Variants of an antibody Fv against a HicB-like antitoxin

The target is a HicB-like antitoxin domain-containing protein from Pseudomonadota.

Target sequence: MVNLSQYPFEIRPLDEEEGGGFLITFPDFSECISDGETQEEAIRNGLDALRETIAALESTGHPVPEPNSWPVGWIKR

Starting Fv, numbered sequentially along each chain: VH: EVQLVQSGAEVKKPGASVKVSCKASGYTFAIFDMHWVRQAPGQGLEWIGYIKPLNGYATYRRKFQGRVTMTADTSTSTVYMELSSLRSEDTAVYYCARDPLNIFALDYWGQGTLVTVSS VL: DVQVTQSPSSLSASVGDRVTITCRSSQSIPKSDRYNTLSWYLHKPGKAPQLLIYETSNRASGVPDRFSGSGSGTDFTLTISSLQPEDFATYYCQQSRIRLSTFGQGTKVEIK

Backbone model:
């Protein structure tokens, strides 16, 4: 089981036109983001999204990025 | 194959509530935001809000704040949108739509649910 | 709240024509934040909308290469390089700001 705490994340506040609250992003994953009304909620939502993104990658046979790897575009739609 | 199947048409009186369902299949339901969009007769598309199915966190356009509630049931891969205090202006086709990038790229849409509000 | 205005509201064109639709946002989309985005949709009566373009210029899966998107800041363009009979539809842009979104009012494309 991958240790989620090893993945860095970035948080920034959102202005009124962005809907307020906070954005969280995970630089090791190209498509793993979330948001919340507070920093704590954004972190909680983000860690939930991270966990499920890793599970989806594993279930489809794609490699899970290592912490601090910063892969580019490998999760495609 | 990704599919979003919505509940059937509804006819309601002003002041009532309606709850529309959207059952998802063919993808990992829990990690992608589900949006609701409506189109009133003769009008364009109107974004209502989204829900994060994993934990039920939802955000609504200000216009709908206080009248709309979105919920999700991960055990059935189903999202619900409930709109209360219905008015004739709420007559519309309501769509659910998947956002697989969580950046408002709504790639798969339900078939739509006509909600008619009339006296 | 961000306003999004499409132009034209409608147009008539012949098969093979180059068609251009513009979408103008009341507030600039920052270049440094790819999560504030603009998308384009095709909508035919009786059918669900179809995603054409996401993140300004990326074609969605299965979308023909005659559809292209471009733009930055407040001004965005959908181009159909050679209009086909199946392209008769209403087109919508969608401006998104992470937790909020707005559709344009739509552009109806009629085939002459």
């Amino acid at each position: 089981m991958v240790n989620l705490s090893q993945y860095p994340f970035e948080i920034r506040p959102l202005d009124e036109e962005e809907g307020g609250g906070f954005l969280i992003t995970f630089p090791d994953f190209s498509e793993c983001i979330s948001d919340g009304e507070t920093q704590e909620e954004a972190i909680r939502n983000g860690l939930d999204a991270l966990r499920e993104t890793i599970a989806a990658l594993e279930s489809t046979g794609h490699p899970v990025p290592e912490p601090n790897s910063w892969p580019v575009g490998w999760i495609k739609r | 194959e990704v599919q979003l199947v919505q509940s059937g048409a509804e006819v309601k009186k002003p002041g009532a509530s309606v709850k529309v369902s959207c059952k998802a299949s063919g993808y990992t339901f829990a990690i992608f935001d589900m949006h609701w969009v409506r189109q009133a007769p003769g009008q364009g598309l109107e974004w209502i809000g989204y829900i994060k199915p994993l934990n039920g966190y939802a955000t609504y356009r200000r216009k709908f704040q206080g009248r709309v509630t979105m919920t999700a049931d991960t055990s059935t891969s189903t999202v619900y949108m409930e709109l209360s205090s219905l008015r004739s202006e709420d007559t519309a086709v309501y769509y659910c739509a998947r956002d697989p990038l969580n950046i408002f790229a709504l790639d798969y849409w339900g078939q739509g649910t006509l909600v008619t509000v009339s006296s | 709240d961000v306003q999004v205005t499409q132009s034209p509201s409608s147009l008539s064109a012949s098969v093979g024509d180059r068609v251009t639709i513009t979408c103008r946002s009341s507030q600039s989309i920052p270049k440094s934040d790819r999560y504030n985005t603009l998308s384009w949709y095709l909508h035919k009566p009786g059918k669900a909308p179809q995603l054409l373009i996401y993140e300004t210029s990326n074609r969605a899966s299965g979308v023909p290469d005659r559809f292209s998107g471009s733009g930055s800041g407040t001004d965005f363009t959908l181009t159909i390089s050679s209009l086909q009979p199946e392209d008769f539809a209403t087109y919508y842009c969608q401006q998104s700001r992470i937790r909020l979104s707005t559709f344009g009012q739509g552009t109806k494309v009629e085939i002459k």

Every structure and every effect on binding described here is a computed prediction, not a measurement.

Step 1. The model suggests that light I98Y leaves affinity where it was. In CDR-L3, isoleucine rests against target Leu14 and Leu23. Tyrosine keeps both contacts, reaches target Glu18 and hydrogen-bonds to target Arg12. The site seems to have room for a ring without rewarding it, and the starting design remains the incumbent, the best design so far.

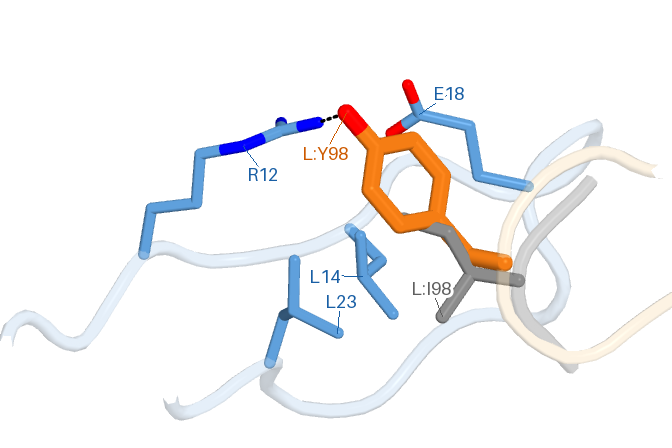
Light I98Y beside target Arg12, Leu14, Glu18 and Leu23, with the old side chain gray, the new one orange and target residues blue. Throughout, dashed lines are the polar contacts of just the one model drawn; some don't hold up in repeat predictions, and the text doesn't count them.

Step 2. For light R34Y, the prediction is a decrease in binding. This CDR-L1 arginine hydrogen-bonds to the backbone of target Ser30, whereas the tyrosine variant cannot be placed reliably on the target. A flexible, positive side chain may suit this acidic protein better than a neutral ring. Arginine stays.

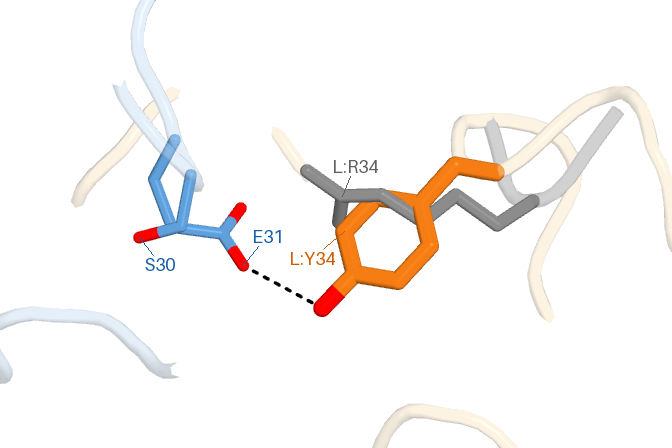
Light R34Y with target Ser30 and Glu31.

Step 3. Light N36P seems, in the model, to diminish affinity. The CDR-L1 asparagine hydrogen-bonds to target Glu18, and no dependable complex emerges with proline. Beyond removing that bond, proline restricts the backbone and lacks an amide hydrogen, so a distorted loop is a plausible cause. The change is dropped.

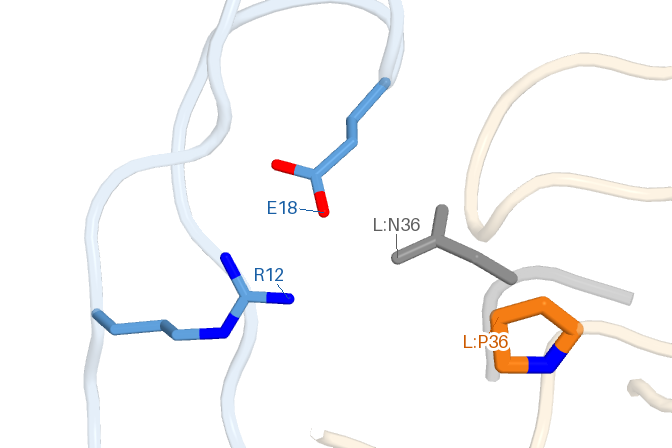
Light N36P with target Arg12 and Glu18.

Step 4. Carrying heavy N55Q, the modelled complex appears about as stable as the incumbent's. Asparagine in CDR-H2 hydrogen-bonds to Asn45 and Asp48 on a target helix. The longer glutamine merely lies against Asn45, but heavy Tyr57 gains a hydrogen bond to target Asp35, which may offset the loss. Asparagine is retained.

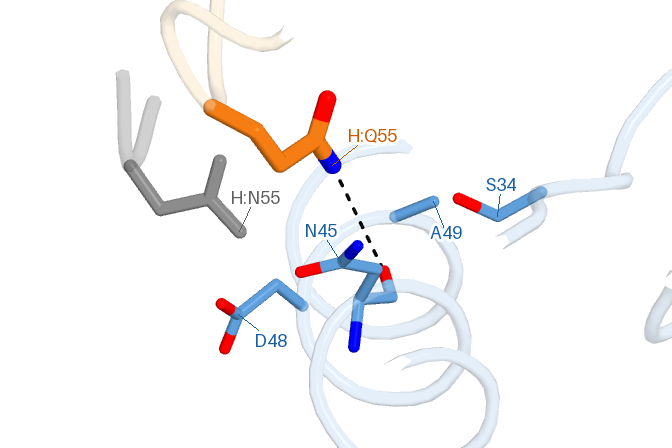
Heavy N55Q with target Ser34, Asn45, Asp48 and Ala49.

Step 5. The expected effect on affinity of heavy A30T, heavy L54I and light S97 in place of arginine (R97S) is beneficial. In CDR-H1, alanine has no lasting contact, while threonine supplies a hydroxyl group and hydrogen-bonds to target Glu52. Heavy Ile54 sits against target Asp48 and Glu52 as leucine did, and light Ser97 keeps arginine's contact with target Glu18. Nearby light-chain packing shifts, with Ile98 now reaching target Asp35. The new hydrogen bond is an attractive explanation, but no change is tested alone. All three enter the new incumbent.

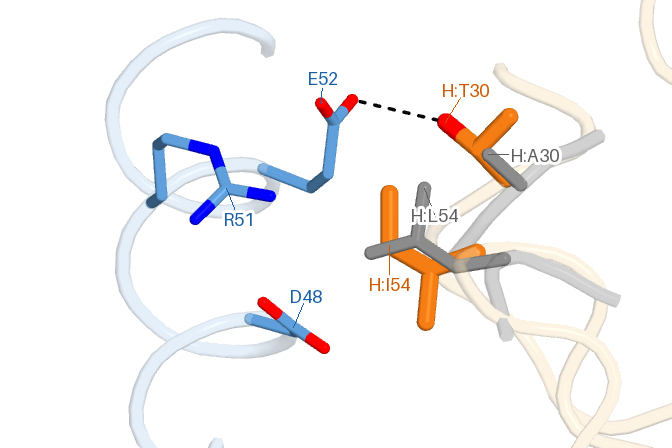
Heavy L54I and A30T with target Asp48, Arg51 and Glu52.

Step 6. The model suggests that heavy I31W leaves affinity essentially unchanged. The CDR-H1 isoleucine touches target Glu52. Tryptophan adds a hydrogen bond to that residue and extends to target Ala56, but packing is lost elsewhere, including that of heavy Ile54 on target Asp48. Gains and losses may cancel, and isoleucine stays.

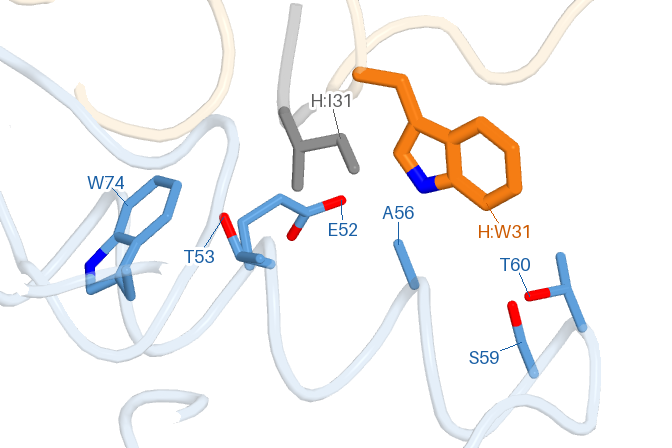
Heavy I31W with target residues including Glu52, Thr53 and Ala56.

Step 7. For heavy P100S, the prediction is an increase in binding. Neither residue at this CDR-H3 position holds a contact with the target. Light Asn36 even lets go of target Glu18, and heavy Asn102 of target Ile33, so the contacts do not explain the gain. Removing proline may let the loop settle more favorably. Serine is carried forward, and the dispensable Glu18 bond suggests that the trouble in step 3 lay with proline itself.

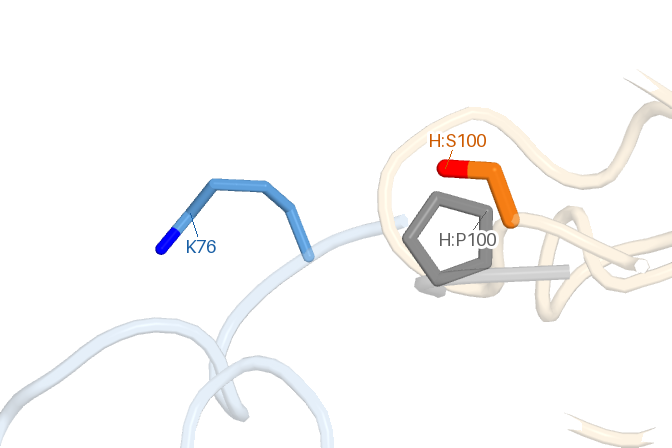
Heavy P100S with target Lys76.

Step 8. Together, heavy Y57I, heavy L101F and light D33M seem to diminish predicted affinity greatly. In the incumbent, heavy Tyr57 of CDR-H2 covers target Gly36, Glu41 and Asn45, heavy Leu101 of CDR-H3 has no persistent partner, and light Asp33 of CDR-L1 forms a salt bridge with target Arg12 while lying near the like-charged Glu18. The variant has no reliable placement. Loss of the ring, loss of the salt bridge or added bulk in CDR-H3 could each be responsible, and none of the changes is kept.

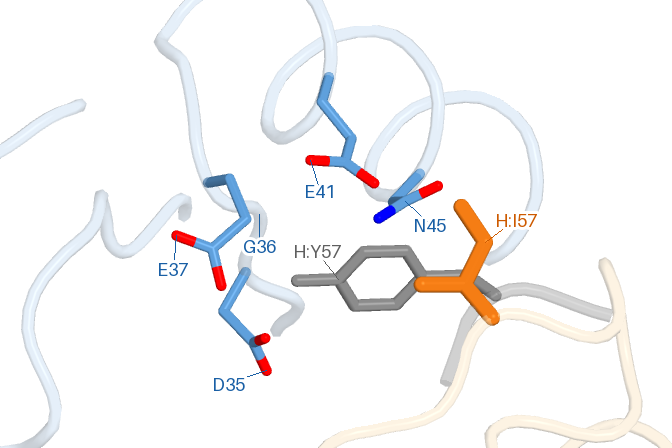
Heavy Y57I with target Asp35, Gly36, Glu37, Glu41 and Asn45.

Step 9. Carrying heavy I54V and Y57F, the modelled complex appears more stable than the incumbent's. Both CDR-H2 side chains shrink a little yet keep their partners: target Asp48 and Glu52 for valine, and target Gly36, Glu41 and Asn45 for phenylalanine. Heavy Phe104 now meets target Ile33, although heavy Asp33 approaches the like-charged target Asp35. Trimming a methyl and a hydroxyl group may improve the fit, but their contributions cannot be separated. Both changes are adopted.

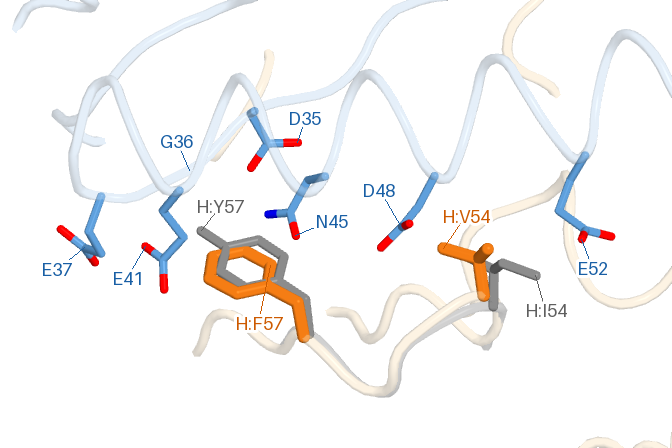
Heavy Y57F and I54V with target residues including Gly36, Glu41, Asn45, Asp48 and Glu52.

Step 10. The expected effect on affinity of heavy T28S, K52F and F57Y is strongly detrimental. The Fv docks differently. In CDR-H1, Thr28 rests on target Ala56, while serine only grazes target Thr60 and His62. In CDR-H2, the salt bridge from Lys52 to target Asp35 disappears, and phenylalanine lies against target Glu31. Heavy Tyr57 moves to target Ile33 and Ser34 and hydrogen-bonds to Asp35. Since earlier incumbents accommodate that tyrosine, the lost lysine is the likeliest cause, though this step does not isolate it. The incumbent stands.

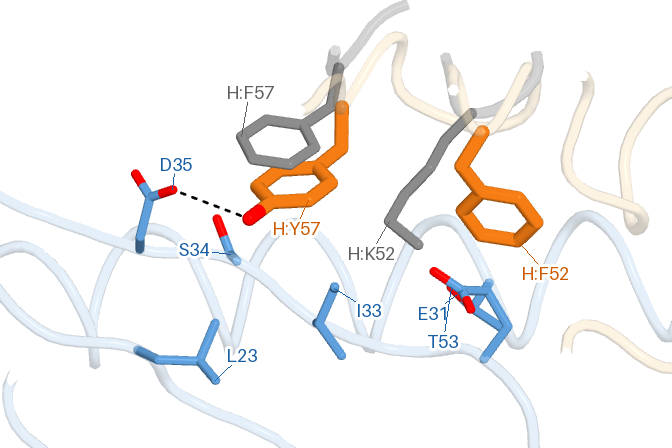
Heavy F57Y and K52F near target Glu31, Ile33, Ser34 and Asp35, with the old binder laid onto the new pose.

Step 11. The model suggests that heavy K52Y leaves affinity far lower than before. Tyrosine trades the salt bridge with target Asp35 for a contact with target Ala49, and heavy Val54 parts from target Asp48. New packing by heavy Ile31 and Phe57 does not make up the difference. This single change supports the inference that the site favors a slender cation over an aromatic ring. Lysine stays.

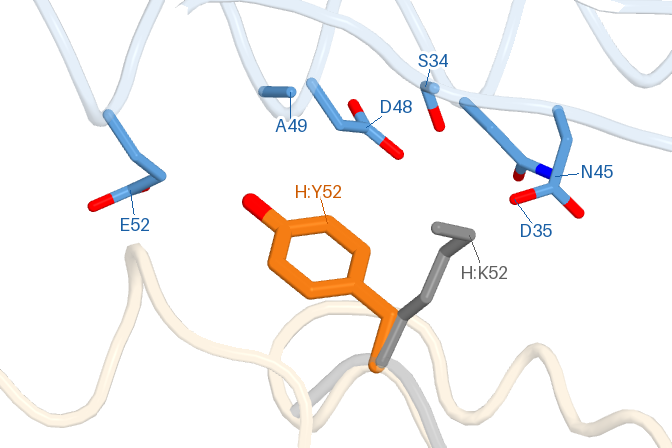
Heavy K52Y with target residues including Asp35, Asp48 and Ala49.

Step 12. For light R99L, the prediction is a large decrease in binding. This CDR-L3 arginine forms salt bridges with target Asp35 and Glu37, lies against Leu14, and hydrogen-bonds to the target backbone at Glu18, Gly19 and Gly20, the first through its own backbone. Leucine offers neither charge nor side-chain hydrogen bond donors, which probably explains why the model finds no convincing arrangement. Arginine is retained.

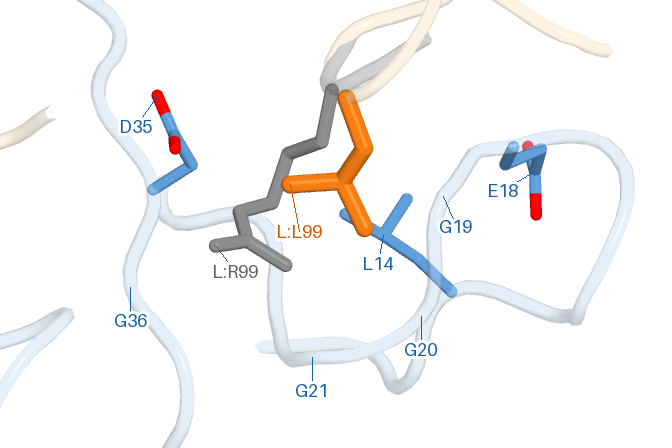
Light R99L, laid onto the earlier design's pose, near target Leu14, Glu18, Gly19, Gly20 and Asp35.

Step 13. Heavy Y50E, heavy N55Y and light S32D together seem to diminish computed affinity sharply. Beforehand, heavy Tyr50 in CDR-H2 hydrogen-bonds to target Asp35, heavy Asn55 bonds to target Asn45 and Asp48, and light Ser32 in CDR-L1 just brushes target Arg12 and Glu18. The variant's position is too uncertain to assign contacts. New carboxylates near target Asp35 and Glu18 could be repelled, and the new tyrosine could crowd the helix. All three changes are discarded.

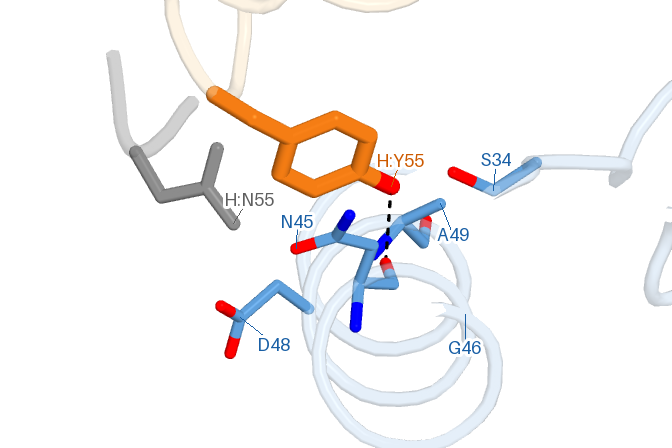
Heavy N55Y with target Ser34, Asn45, Gly46, Asp48 and Ala49.

Step 14. Carrying heavy Y50K, heavy F57R and light R99K, the modelled complex appears about as stable as the incumbent's. Light Lys99 preserves the backbone hydrogen bonds and the salt bridge to target Asp35, but no longer reaches Glu37. Heavy Arg57 replaces the ring and forms salt bridges with target Asp35, Glu37 and Glu41. Meanwhile, heavy Lys50 finds no steady partner in place of tyrosine's hydrogen bond, and heavy Lys52 loses its bridge to Asp35. The acidic patch apparently accepts different arrangements of cations, with no net benefit here from adding more. The incumbent is unchanged.

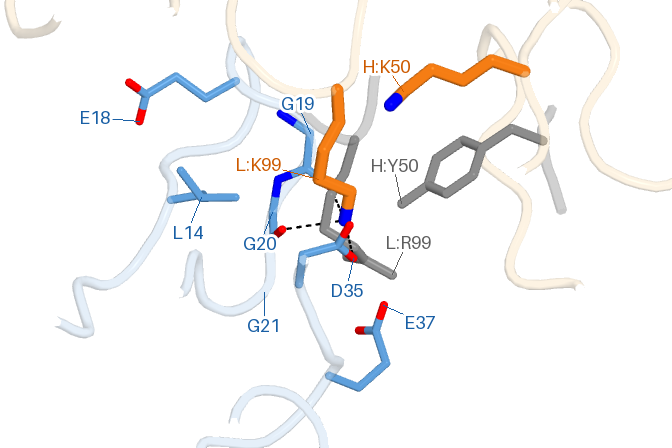
Light R99K and heavy Y50K with target residues including Glu18, Gly19, Gly20, Asp35 and Glu37.

Step 15. The expected effect on affinity of heavy I31K is strongly detrimental. Isoleucine lies against target Glu52, yet lysine forms no salt bridge there and touches target Ala56 instead. Heavy Asn102 and Phe104 also lose their contacts with target Glu31 and Ile33, respectively. Given that tryptophan is tolerated, the position seems to need hydrophobic bulk despite its acidic neighbor. Isoleucine stays.

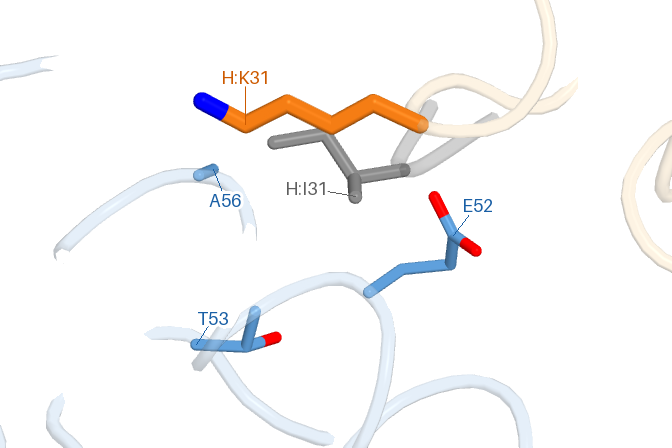
Heavy I31K with target Glu52, Thr53 and Ala56.

Step 16. The model suggests that heavy V54N, heavy F57Y and light R99S leave affinity much lower than before. No trustworthy complex is obtained. The heavy-chain changes add polarity where valine and phenylalanine rest on the target helix, while serine is too short, and lacks the charge, to reproduce arginine's bridges to target Asp35 and Glu37. Step 12 makes the arginine loss the leading suspect, although the others may contribute. None is kept.

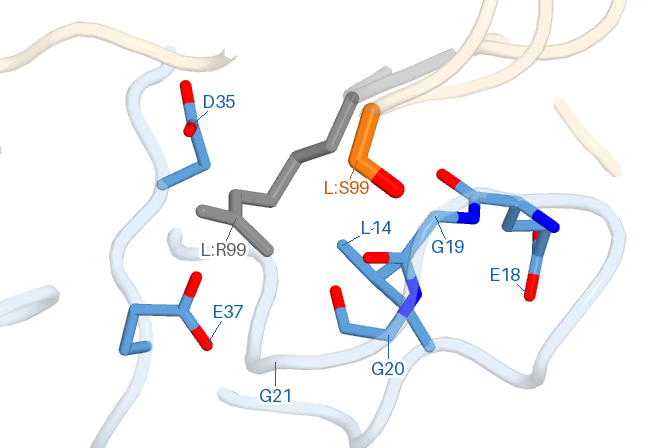
Light R99S, laid onto the earlier design's pose, near target Glu18, Gly19, Gly20, Asp35 and Glu37.

Step 17. For heavy D99L, the prediction is an increase in binding. Neither side chain at this CDR-H3 position engages the target steadily. Heavy Leu101 takes over from Phe104 against target Ile33, and light Tyr35 leaves target Leu23 and Thr25. These shifts do not clearly account for the gain, which may come from reshaping the loop or removing a negative charge from the binder of an acidic protein. Leucine is adopted.

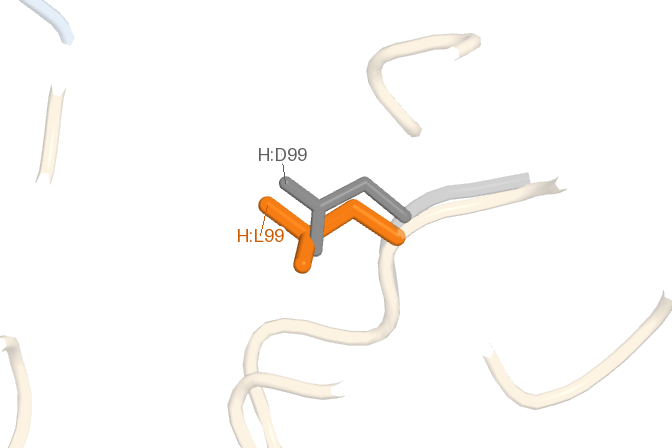
Heavy D99L, with no target residue close enough to be drawn.

The incumbent after step 17 is the best design overall, and its predicted binding is far better than that of the start. It carries heavy A30T, L54V, Y57F, D99L and P100S, and light R97S.

Final sequence: VH: EVQLVQSGAEVKKPGASVKVSCKASGYTFTIFDMHWVRQAPGQGLEWIGYIKPVNGFATYRRKFQGRVTMTADTSTSTVYMELSSLRSEDTAVYYCARLSLNIFALDYWGQGTLVTVSS VL: DVQVTQSPSSLSASVGDRVTITCRSSQSIPKSDRYNTLSWYLHKPGKAPQLLIYETSNRASGVPDRFSGSGSGTDFTLTISSLQPEDFATYYCQQSSIRLSTFGQGTKVEIK

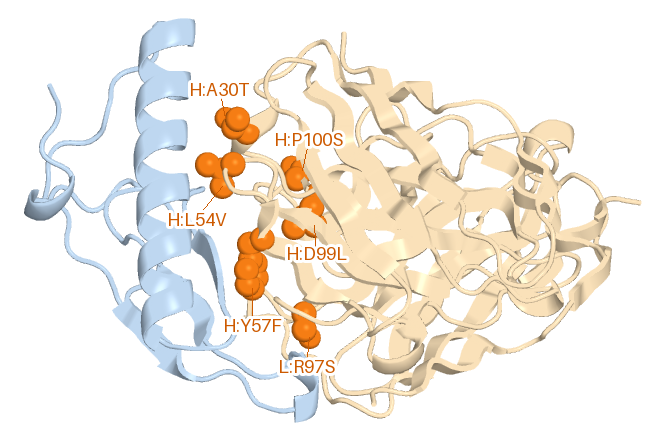
The whole final complex, with the target pale blue, the binder pale orange and side chains that differ from the start as orange spheres.

The predictions favor long, positive side chains directed at the target's acidic patch around Asp35 and Glu37. Light Arg99 and heavy Lys52 appear to anchor the interface there, supported by a hydrogen bond from heavy Tyr50. Lysine can serve at light position 99, at least alongside heavy Lys50 and Arg57.

Along the target helix from Glu41 to Ala56, they favor hydrophobic packing interspersed with small polar groups. Heavy position 31 accepts isoleucine or tryptophan, heavy Val54 and Phe57 do well as a pair, and heavy Thr30 and Asn55 supply hydrogen bonds. Elsewhere, light position 98 covers target Leu14 and Leu23 with either isoleucine or tyrosine. In CDR-H3, leucine at 99 and serine at 100 are preferred to aspartate and proline, apparently through indirect effects.

The predictions argue against uncharged replacements for light Arg99, aromatic rings at heavy 52, tyrosine at light 34 and proline at light 36. Added acids near the target's carboxylates also look unfavorable, though they are tested only in combination. Positive charge must be well placed to help, since lysine at heavy 31 greatly lowers predicted affinity even beside a target glutamate.